# Shaping a minibinder against gamma-glutamylcyclotransferase

The target, gamma-glutamylcyclotransferase from Polycladospora coralii: MLYFAYGSCMDEKSFAETVGMNHFTTLGRAVLSDYTLVFNWCSQKSGTGVADIIPKPDEWMEGVLYQLDDLALPPLDRREGVHEGIYYRKRIQVKYNHQDLKVMTYSVVNKSDQEIKPSVSYLQKIYNGTKKHLSPIYLQKLVEKWEKQFGISSFRG

The starting design, a minibinder of 69 residues: MIRIRDVDAPLWEEEAAWDRIEAAFEAQGAAAGYEVEDIRYNLISDPEDADGFIRRYEVRATYVRRRPQ

The two are predicted to dock like this:
Amino acid sequence: MLYFAYGSCMDEKSFAETVGMNHFTTLGRAVLSDYTLVFNWCSQKSGTGVADIIPKPDEWMEGVLYQLDDLALPPLDRREGVHEGIYYRKRIQVKYNHQDLKVMTYSVVNKSDQEIKPSVSYLQKIYNGTKKHLSPIYLQKLVEKWEKQFGISSFRG
Amino acid sequence: MIRIRDVDAPLWEEEAAWDRIEAAFEAQGAAAGYEVEDIRYNLISDPEDADGFIRRYEVRATYVRRRPQ
């Protein structure tokens, strides 16, 4: 199964701790058109926003495409809180190496109308994954957006 | 408009089962003048250690009416 990661799961070390090193292959950068990255659900543990995707015409975003084996799926669903109704699975169309692919991703079940400020440490994880795997233009787009929306502009690395 | 179906599939057949249910929703919508806007897969049952391979999903399709030309 192909999986599009856009948040903390873009960190391969963290992802491998969830699904096991032998249960995925990193394919690389994929582009999702007509969507934007938002923070529209409040984690009860941290009181801070967690990442989601929402449709937005003429916008685009990027993520890491993984090839998963079947044994990666249950632990990934548990990490995403599927049993608790936090995230649900959806199918989306992404572009990878000039090909349109139908892939799985996660989206927030109960979306807030207003974004909730994420923690600096959470944004740092998305920043690191984006810098490592995704385009410099997309990284700049995210950083500029986060500074304007949340006043967060300092990242390590 | 919303349509809901339950799907049981073993873990290694989940993607194929999802392809079949999506095609069925698309065909049903097309026959009635609707397009599928969104499909959600909500896990209903995740059997414990007993194989743990057959999972049950509520699959929810949201439809919109086709735009006239």

The site on the target includes strand residues Met1, Leu2, Tyr88, Arg89, Lys90, Arg91 and Lys102. Helices contribute Asp70, Leu73, Pro74, Asp77, Val82 and His83, and loops add Val109 and Lys111.

All structures here, and all verdicts on whether binding rises, falls or holds, come from computation rather than experiment. Each round makes one or more substitutions in the best design so far and compares the result with it.

## The binder's strands and first helix

What does D38E do in the binder's second strand? The starting design has no reliable placement on the target, so Asp38 has no known partners.

The substitution is predicted to improve binding and is carried forward. Glu38 hydrogen-bonds to the target's Tyr88, forms a salt bridge with Lys90 and lies against both. Glutamate has the same charge as aspartate but is one carbon longer, and that reach probably brings the acid to these partners.

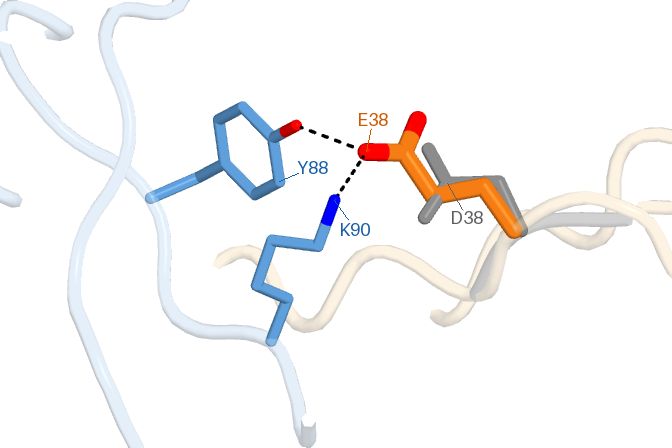
D38E beside the target's Tyr88 and Lys90, with the old side chain in gray, the new one in orange and target residues in blue. Only one of the repeated predictions is pictured each time, with dashes for its possible hydrogen bonds; the text follows the consensus of the predictions, so the two can differ.

How does the first helix respond to W18Y? The binder's Trp18 rests against the target's Met1, Arg89, Arg91 and Met104.

The result is a large predicted loss, and Trp18 stays. The model can no longer place the binder with confidence. Tyrosine's smaller ring may cover too little of this patch of methionines and arginine stems, at least with the rest of the binder unchanged.

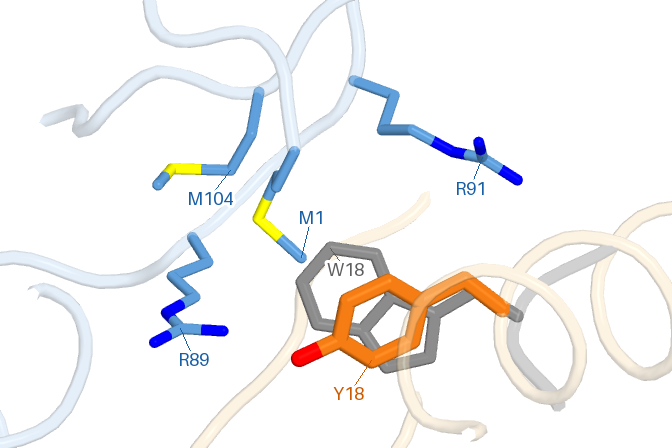
W18Y laid onto the earlier design's pose, with the target's Met1, Arg89, Arg91 and Met104.

What about the pair W18Y+Y57W? Trp18 has the contacts just described, while Tyr57, in the binder's third strand, hydrogen-bonds to the target's Arg89.

Predicted affinity increases, and both substitutions are kept. Tyr18 lies against Met1 and Arg91 and now supplies a hydrogen bond to Arg89, while Trp57 presses on Val82 and Arg89. Elsewhere, the binder's Glu22 settles against Arg91, though Leu11 loses touch with Leu73 and Glu38 no longer packs against Lys90.

Trp57 is the only difference from the previous round, so it makes Tyr18 acceptable. The two positions seem to trade jobs around Arg89, one offering a hydroxyl and the other a broad ring. Y57W is not tested alone.

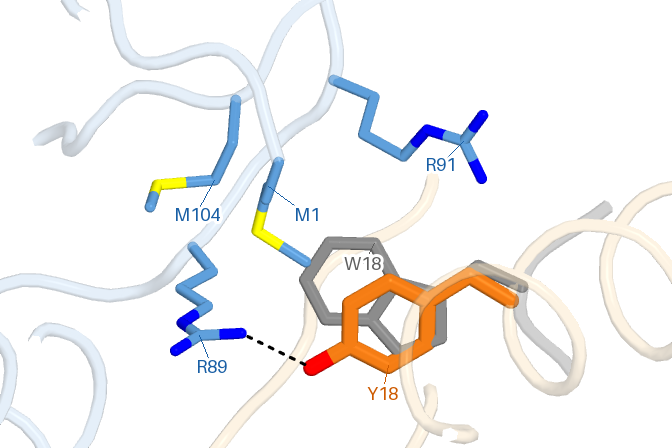
W18Y with the target's Met1, Arg89, Arg91 and Met104.

## Side chains facing the target's strands

What follows from the charge reversal E22K? Glu22, in the binder's first helix, leans on the target's Arg91 and forms salt bridges with it and with Lys102.

The variant is far less likely to bind, by the model, and is set aside. It has no dependable pose. Lysine would put a positive charge beside two others, probably turning attraction into repulsion.

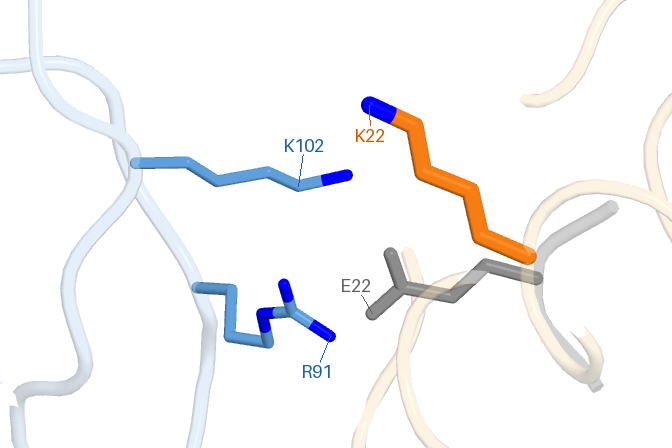
E22K overlaid on the earlier design's pose, near the target's Arg91 and Lys102.

How does E38P+E48F fare? Glu38 hydrogen-bonds and packs with the target's Tyr88 and pairs with Lys90. Glu48, in a binder loop, has no lasting contact with the target.

The pair is predicted to impair binding severely and is dropped. No convincing complex forms in the model. Proline removes the acid and lacks the backbone NH that a strand normally uses for pairing, which makes it the likelier cause, but its effect cannot be separated from that of Phe48.

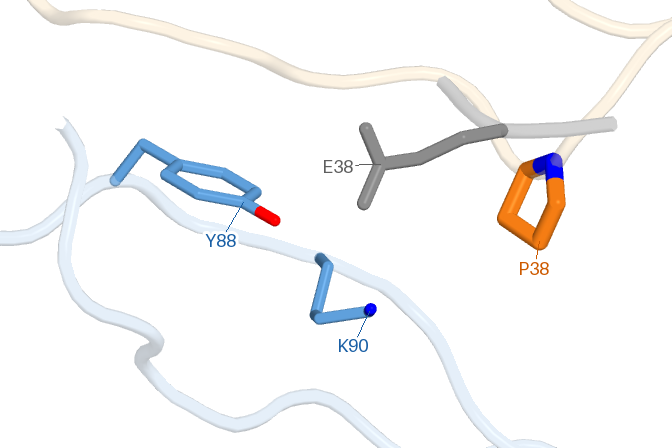
E38P placed on the earlier design's pose, with the target's Tyr88 and Lys90.

And W12Y+E38I? Trp12, in the binder's first helix, only grazes the target's Asp70, while Glu38 engages Tyr88 and Lys90 as before.

Predicted affinity decreases sharply, so neither is kept. The binder again lacks a reliable placement. Isoleucine suits a strand but cannot form a salt bridge or a side-chain hydrogen bond. That could account for the result, although Tyr12 may contribute.

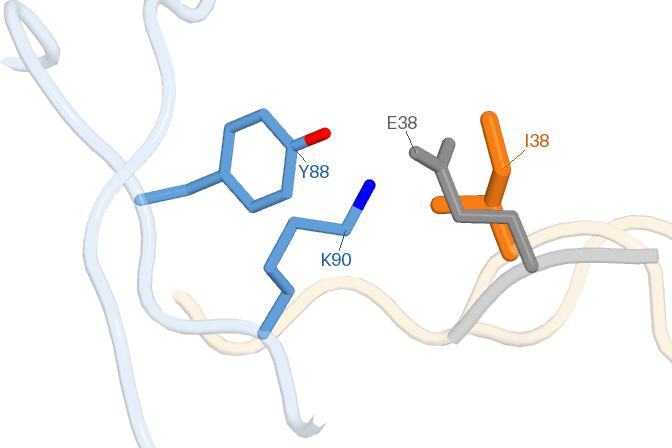
E38I superimposed on the earlier design's pose, beside the target's Tyr88 and Lys90.

What happens with E38F alone? An aromatic ring replaces the glutamate that contacts the target's Tyr88 and Lys90.

This is a large predicted loss, and Glu38 remains. The model finds no trustworthy pose, even though a ring could in principle stack on tyrosine. Taken with the aspartate, proline and isoleucine variants, this suggests that the position needs both a negative charge and enough length to deliver it.

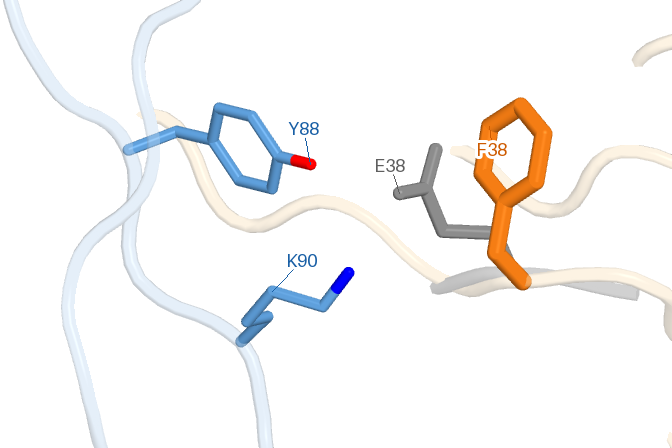
E38F laid onto the earlier design's pose, next to the target's Tyr88 and Lys90.

What does E22D change? It shortens the binder side chain that rests on the target's Arg91 and bridges to both Arg91 and Lys102.

Predicted binding is essentially unchanged, and the best design so far retains Glu22. Asp22 preserves the salt bridges but gives up the packing against Arg91. The binder's Glu26 gains a salt bridge to Lys102, Glu38 packs against Lys90 again, and Arg40 hydrogen-bonds to Tyr88. Set beside the lysine variant, this implies that charge matters more than length at position 22.

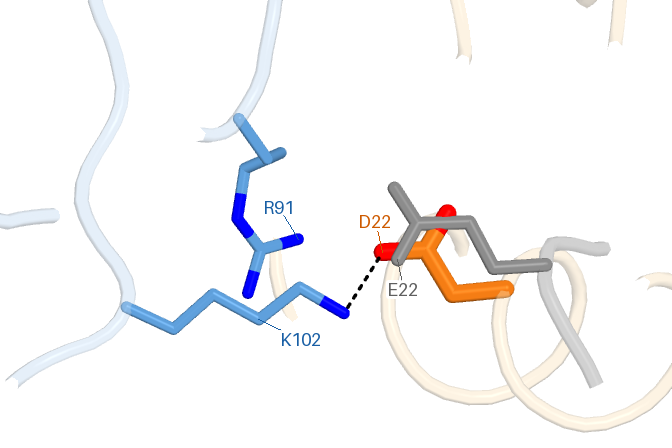
E22D with the target's Arg91 and Lys102.

How is Y41W received in the second strand? The binder's Tyr41 lies against the target's Arg89, and the two share a backbone-to-backbone hydrogen bond of the kind that joins strands in a sheet.

The substitution is predicted to impair binding greatly and is discarded. The pose becomes uncertain. Tryptophan could make the same backbone bond, so the trouble probably lies in the side chain. Its bulk may crowd an arginine already flanked by Tyr18 and Trp57, pushing the strands apart.

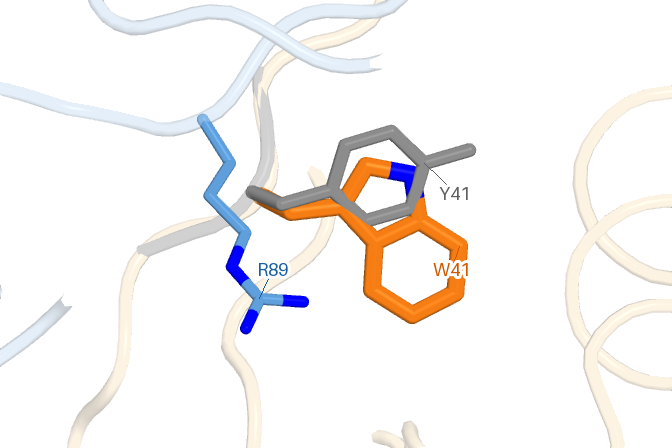
Y41W overlaid on the earlier design's pose, beside the target's Arg89.

What is the effect of E15K? Glu15, in the binder's first helix, sits against the target's Met1.

By the model, this variant is much less likely to bind, and Glu15 stays. No well-defined complex emerges. Lost packing alone hardly explains that, since lysine also has a long carbon stem. More plausibly, a positive charge is unwelcome near Arg91 and the amino terminus of the modelled target chain.

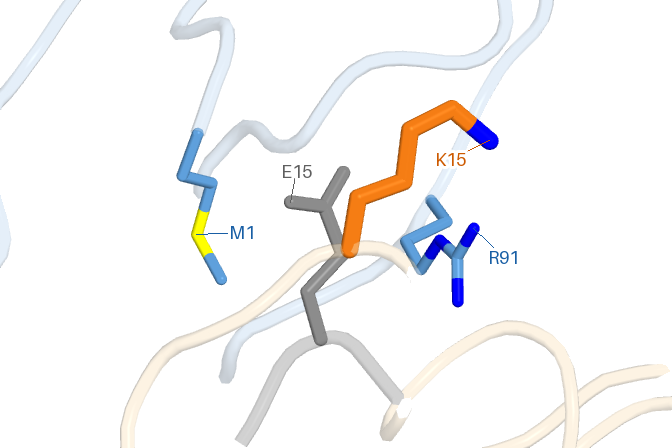
E15K placed on the earlier design's pose, with the target's Met1 and Arg91.

## Loops and the margins of the interface

What comes of E48I? Glu48 sits in a binder loop and makes no persistent contact with the target.

The result is a predicted gain, and Ile48 joins the best design so far. It merely brushes the target's Arg78. Farther away, Glu38 packs against Lys90 and Arg40 hydrogen-bonds to Tyr88, while Glu22 loses its packing on Arg91. The benefit may be indirect, through the seating of the second strand, but similar shifts accompanied E22D with no predicted gain, so the contacts do not settle it.

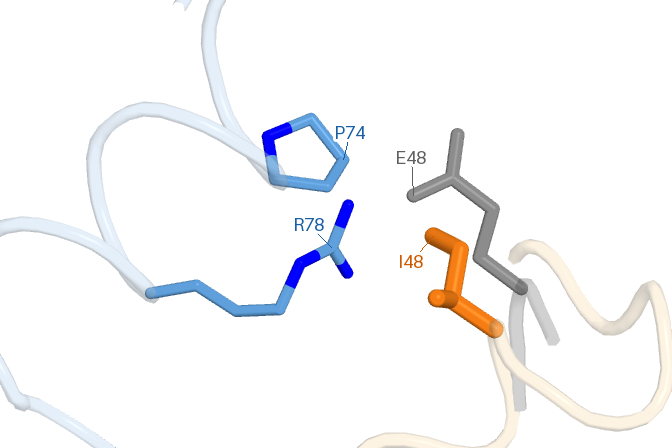
E48I near the target's Pro74 and Arg78.

How does the design respond to A9I+I44G? Ala9 is in the binder's first strand and Ile44 is in a loop, and neither touches the target steadily.

Predicted affinity increases, and both are carried forward. The new residues also stay clear of the target, and the only contact gained is Glu22 resting on Arg91 once more. Isoleucine favors strands and glycine lets loops turn tightly, so the binder's own shape may benefit. Neither substitution can be credited individually.

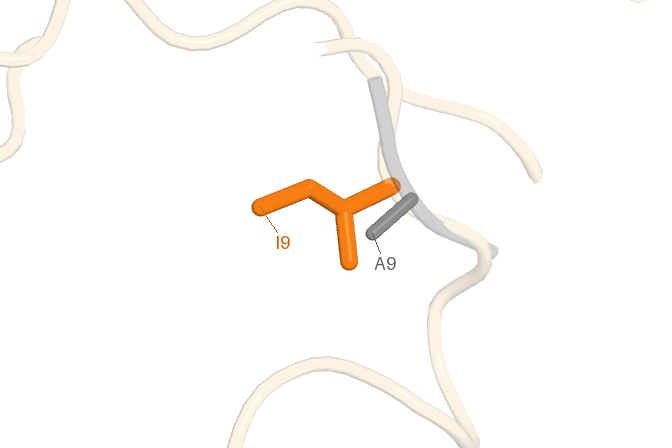
A9I, with no target residue close enough to be drawn.

What does W12S+S45T bring? The binder's Trp12 makes only glancing contact with the target's Asp70, and Ser45, in a loop, has no steady partner on the target.

The pair is predicted to impair binding and is not kept. Ser12 still skims Asp70, and Thr45 just reaches His83. The binder's Glu15 gains a hydrogen bond to the backbone of Met1, but Glu38 stops packing against Tyr88 and Lys90. That loosening may be the cost, though this round cannot assign it to either substitution.

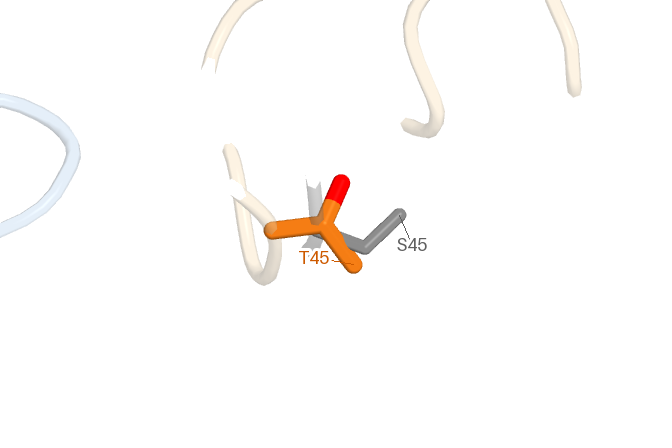
S45T from the paired substitution, with no target residue near enough to show.

What does S45T do by itself? It adds a methyl group to the loop serine, which has no regular contact with the target.

The predicted loss is large, and Ser45 stays. Thr45 makes no lasting contact either, but the binder's nearby Leu43 moves from the target's His83 to Arg89, and Glu38 again loses its packing against Tyr88 and Lys90. The branched side chain may reshape the loop and disturb the adjoining strand. Threonine could thus explain the previous round too, although why the predicted loss is milder with Ser12 is unclear.

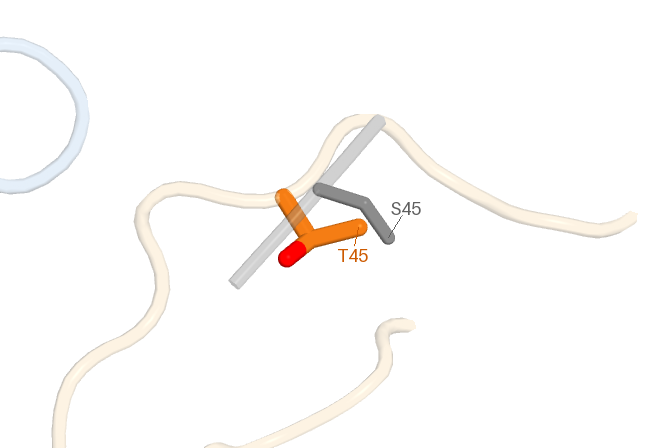
S45T alone, with no target residue within drawing range.

What about E26R, farther along the first helix? The binder's Glu26 is in faint contact with the target's Lys102.

Predicted affinity decreases steeply, and Glu26 is retained. Arg26 finds no steady partner. Glu15 gains a hydrogen bond to the Met1 backbone, but Glu22 no longer rests on Arg91, and Glu38 no longer rests on Tyr88 or Lys90. Repulsion from Lys102 probably shifts the binder, since charges act beyond touching distance.

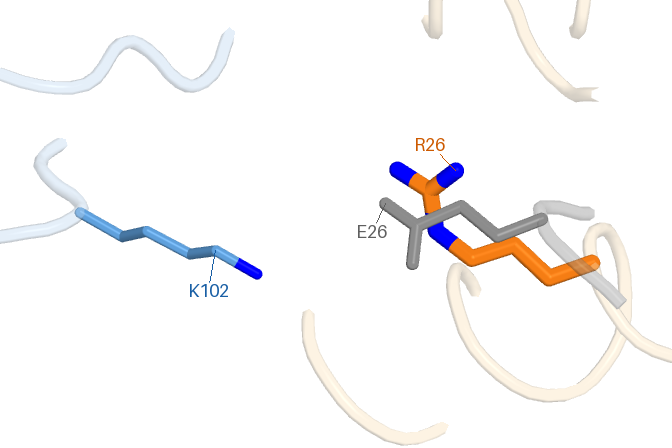
E26R beside the target's Lys102.

How does R65P affect the third strand? The binder's Arg65 has no sustained contact with the target.

Predicted binding stays about level, and the substitution is not adopted. Pro65 makes no steady contact either. Proline often disrupts strands, but this position is near the chain's end and off the interface, which may explain the tolerance.

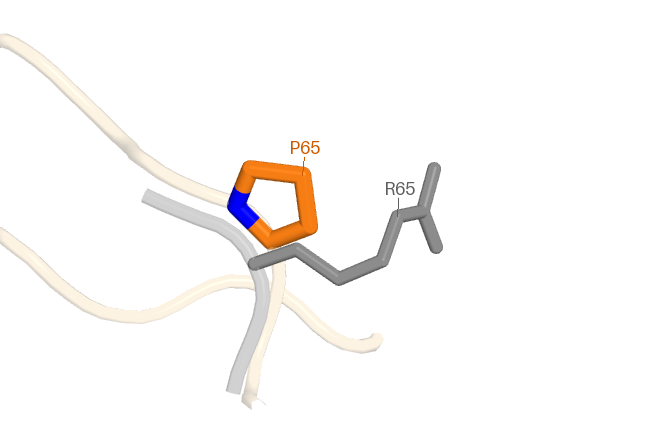
R65P, with no target residue close enough to appear.

## What the target wants from a binder

The best design overall carries A9I+W18Y+D38E+I44G+E48I+Y57W: MIRIRDVDIPLWEEEAAYDRIEAAFEAQGAAAGYEVEEIRYNLGSDPIDADGFIRRWEVRATYVRRRPQ

It is far more likely to bind than the starting design, by the model, and its predicted interface is confident.

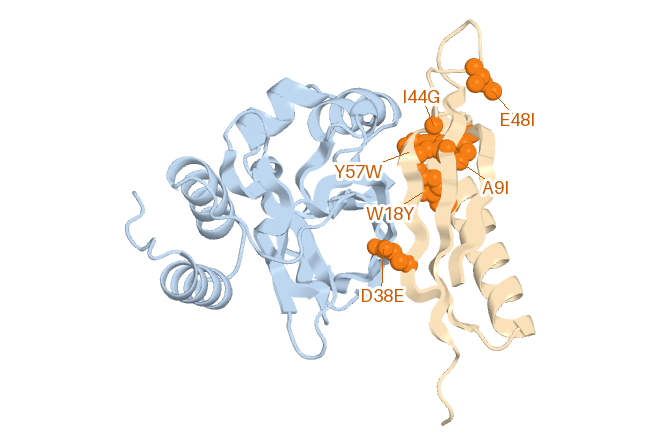
The whole final complex, with the target in pale blue, the binder in pale orange and side chains that differ from the start as orange spheres.

The predictions favor a binder that meets the target's basic strand residues with acids. Position 38 needs glutamate's reach to engage Tyr88 and Lys90, with the binder's Arg40 also holding Tyr88. Position 22 accepts either glutamate or aspartate opposite Arg91 and Lys102. The binder's Glu14 and Asp19 add salt bridges to Arg89 and Arg91 respectively, though neither is varied here.

Around the target's Arg89, the predictions favor a particular set of rings: Tyr41 on the strand that pairs with the target's backbone, and Tyr18 together with Trp57. At the margins, the binder's Leu11 lies against Asp70, Leu73 and Pro74, Leu43 covers Val82 and His83, and Arg55 pairs with Asp77 despite sitting close to the like charge of Arg89. Ile48 and the pair of Ile9 and Gly44 bring predicted gains with little or no direct contact.

The changes to avoid, by these predictions, are positive charges at binder positions 15, 22 and 26, a shorter or uncharged side chain at 38, tryptophan at 41, threonine at 45, and Tyr18 without Trp57.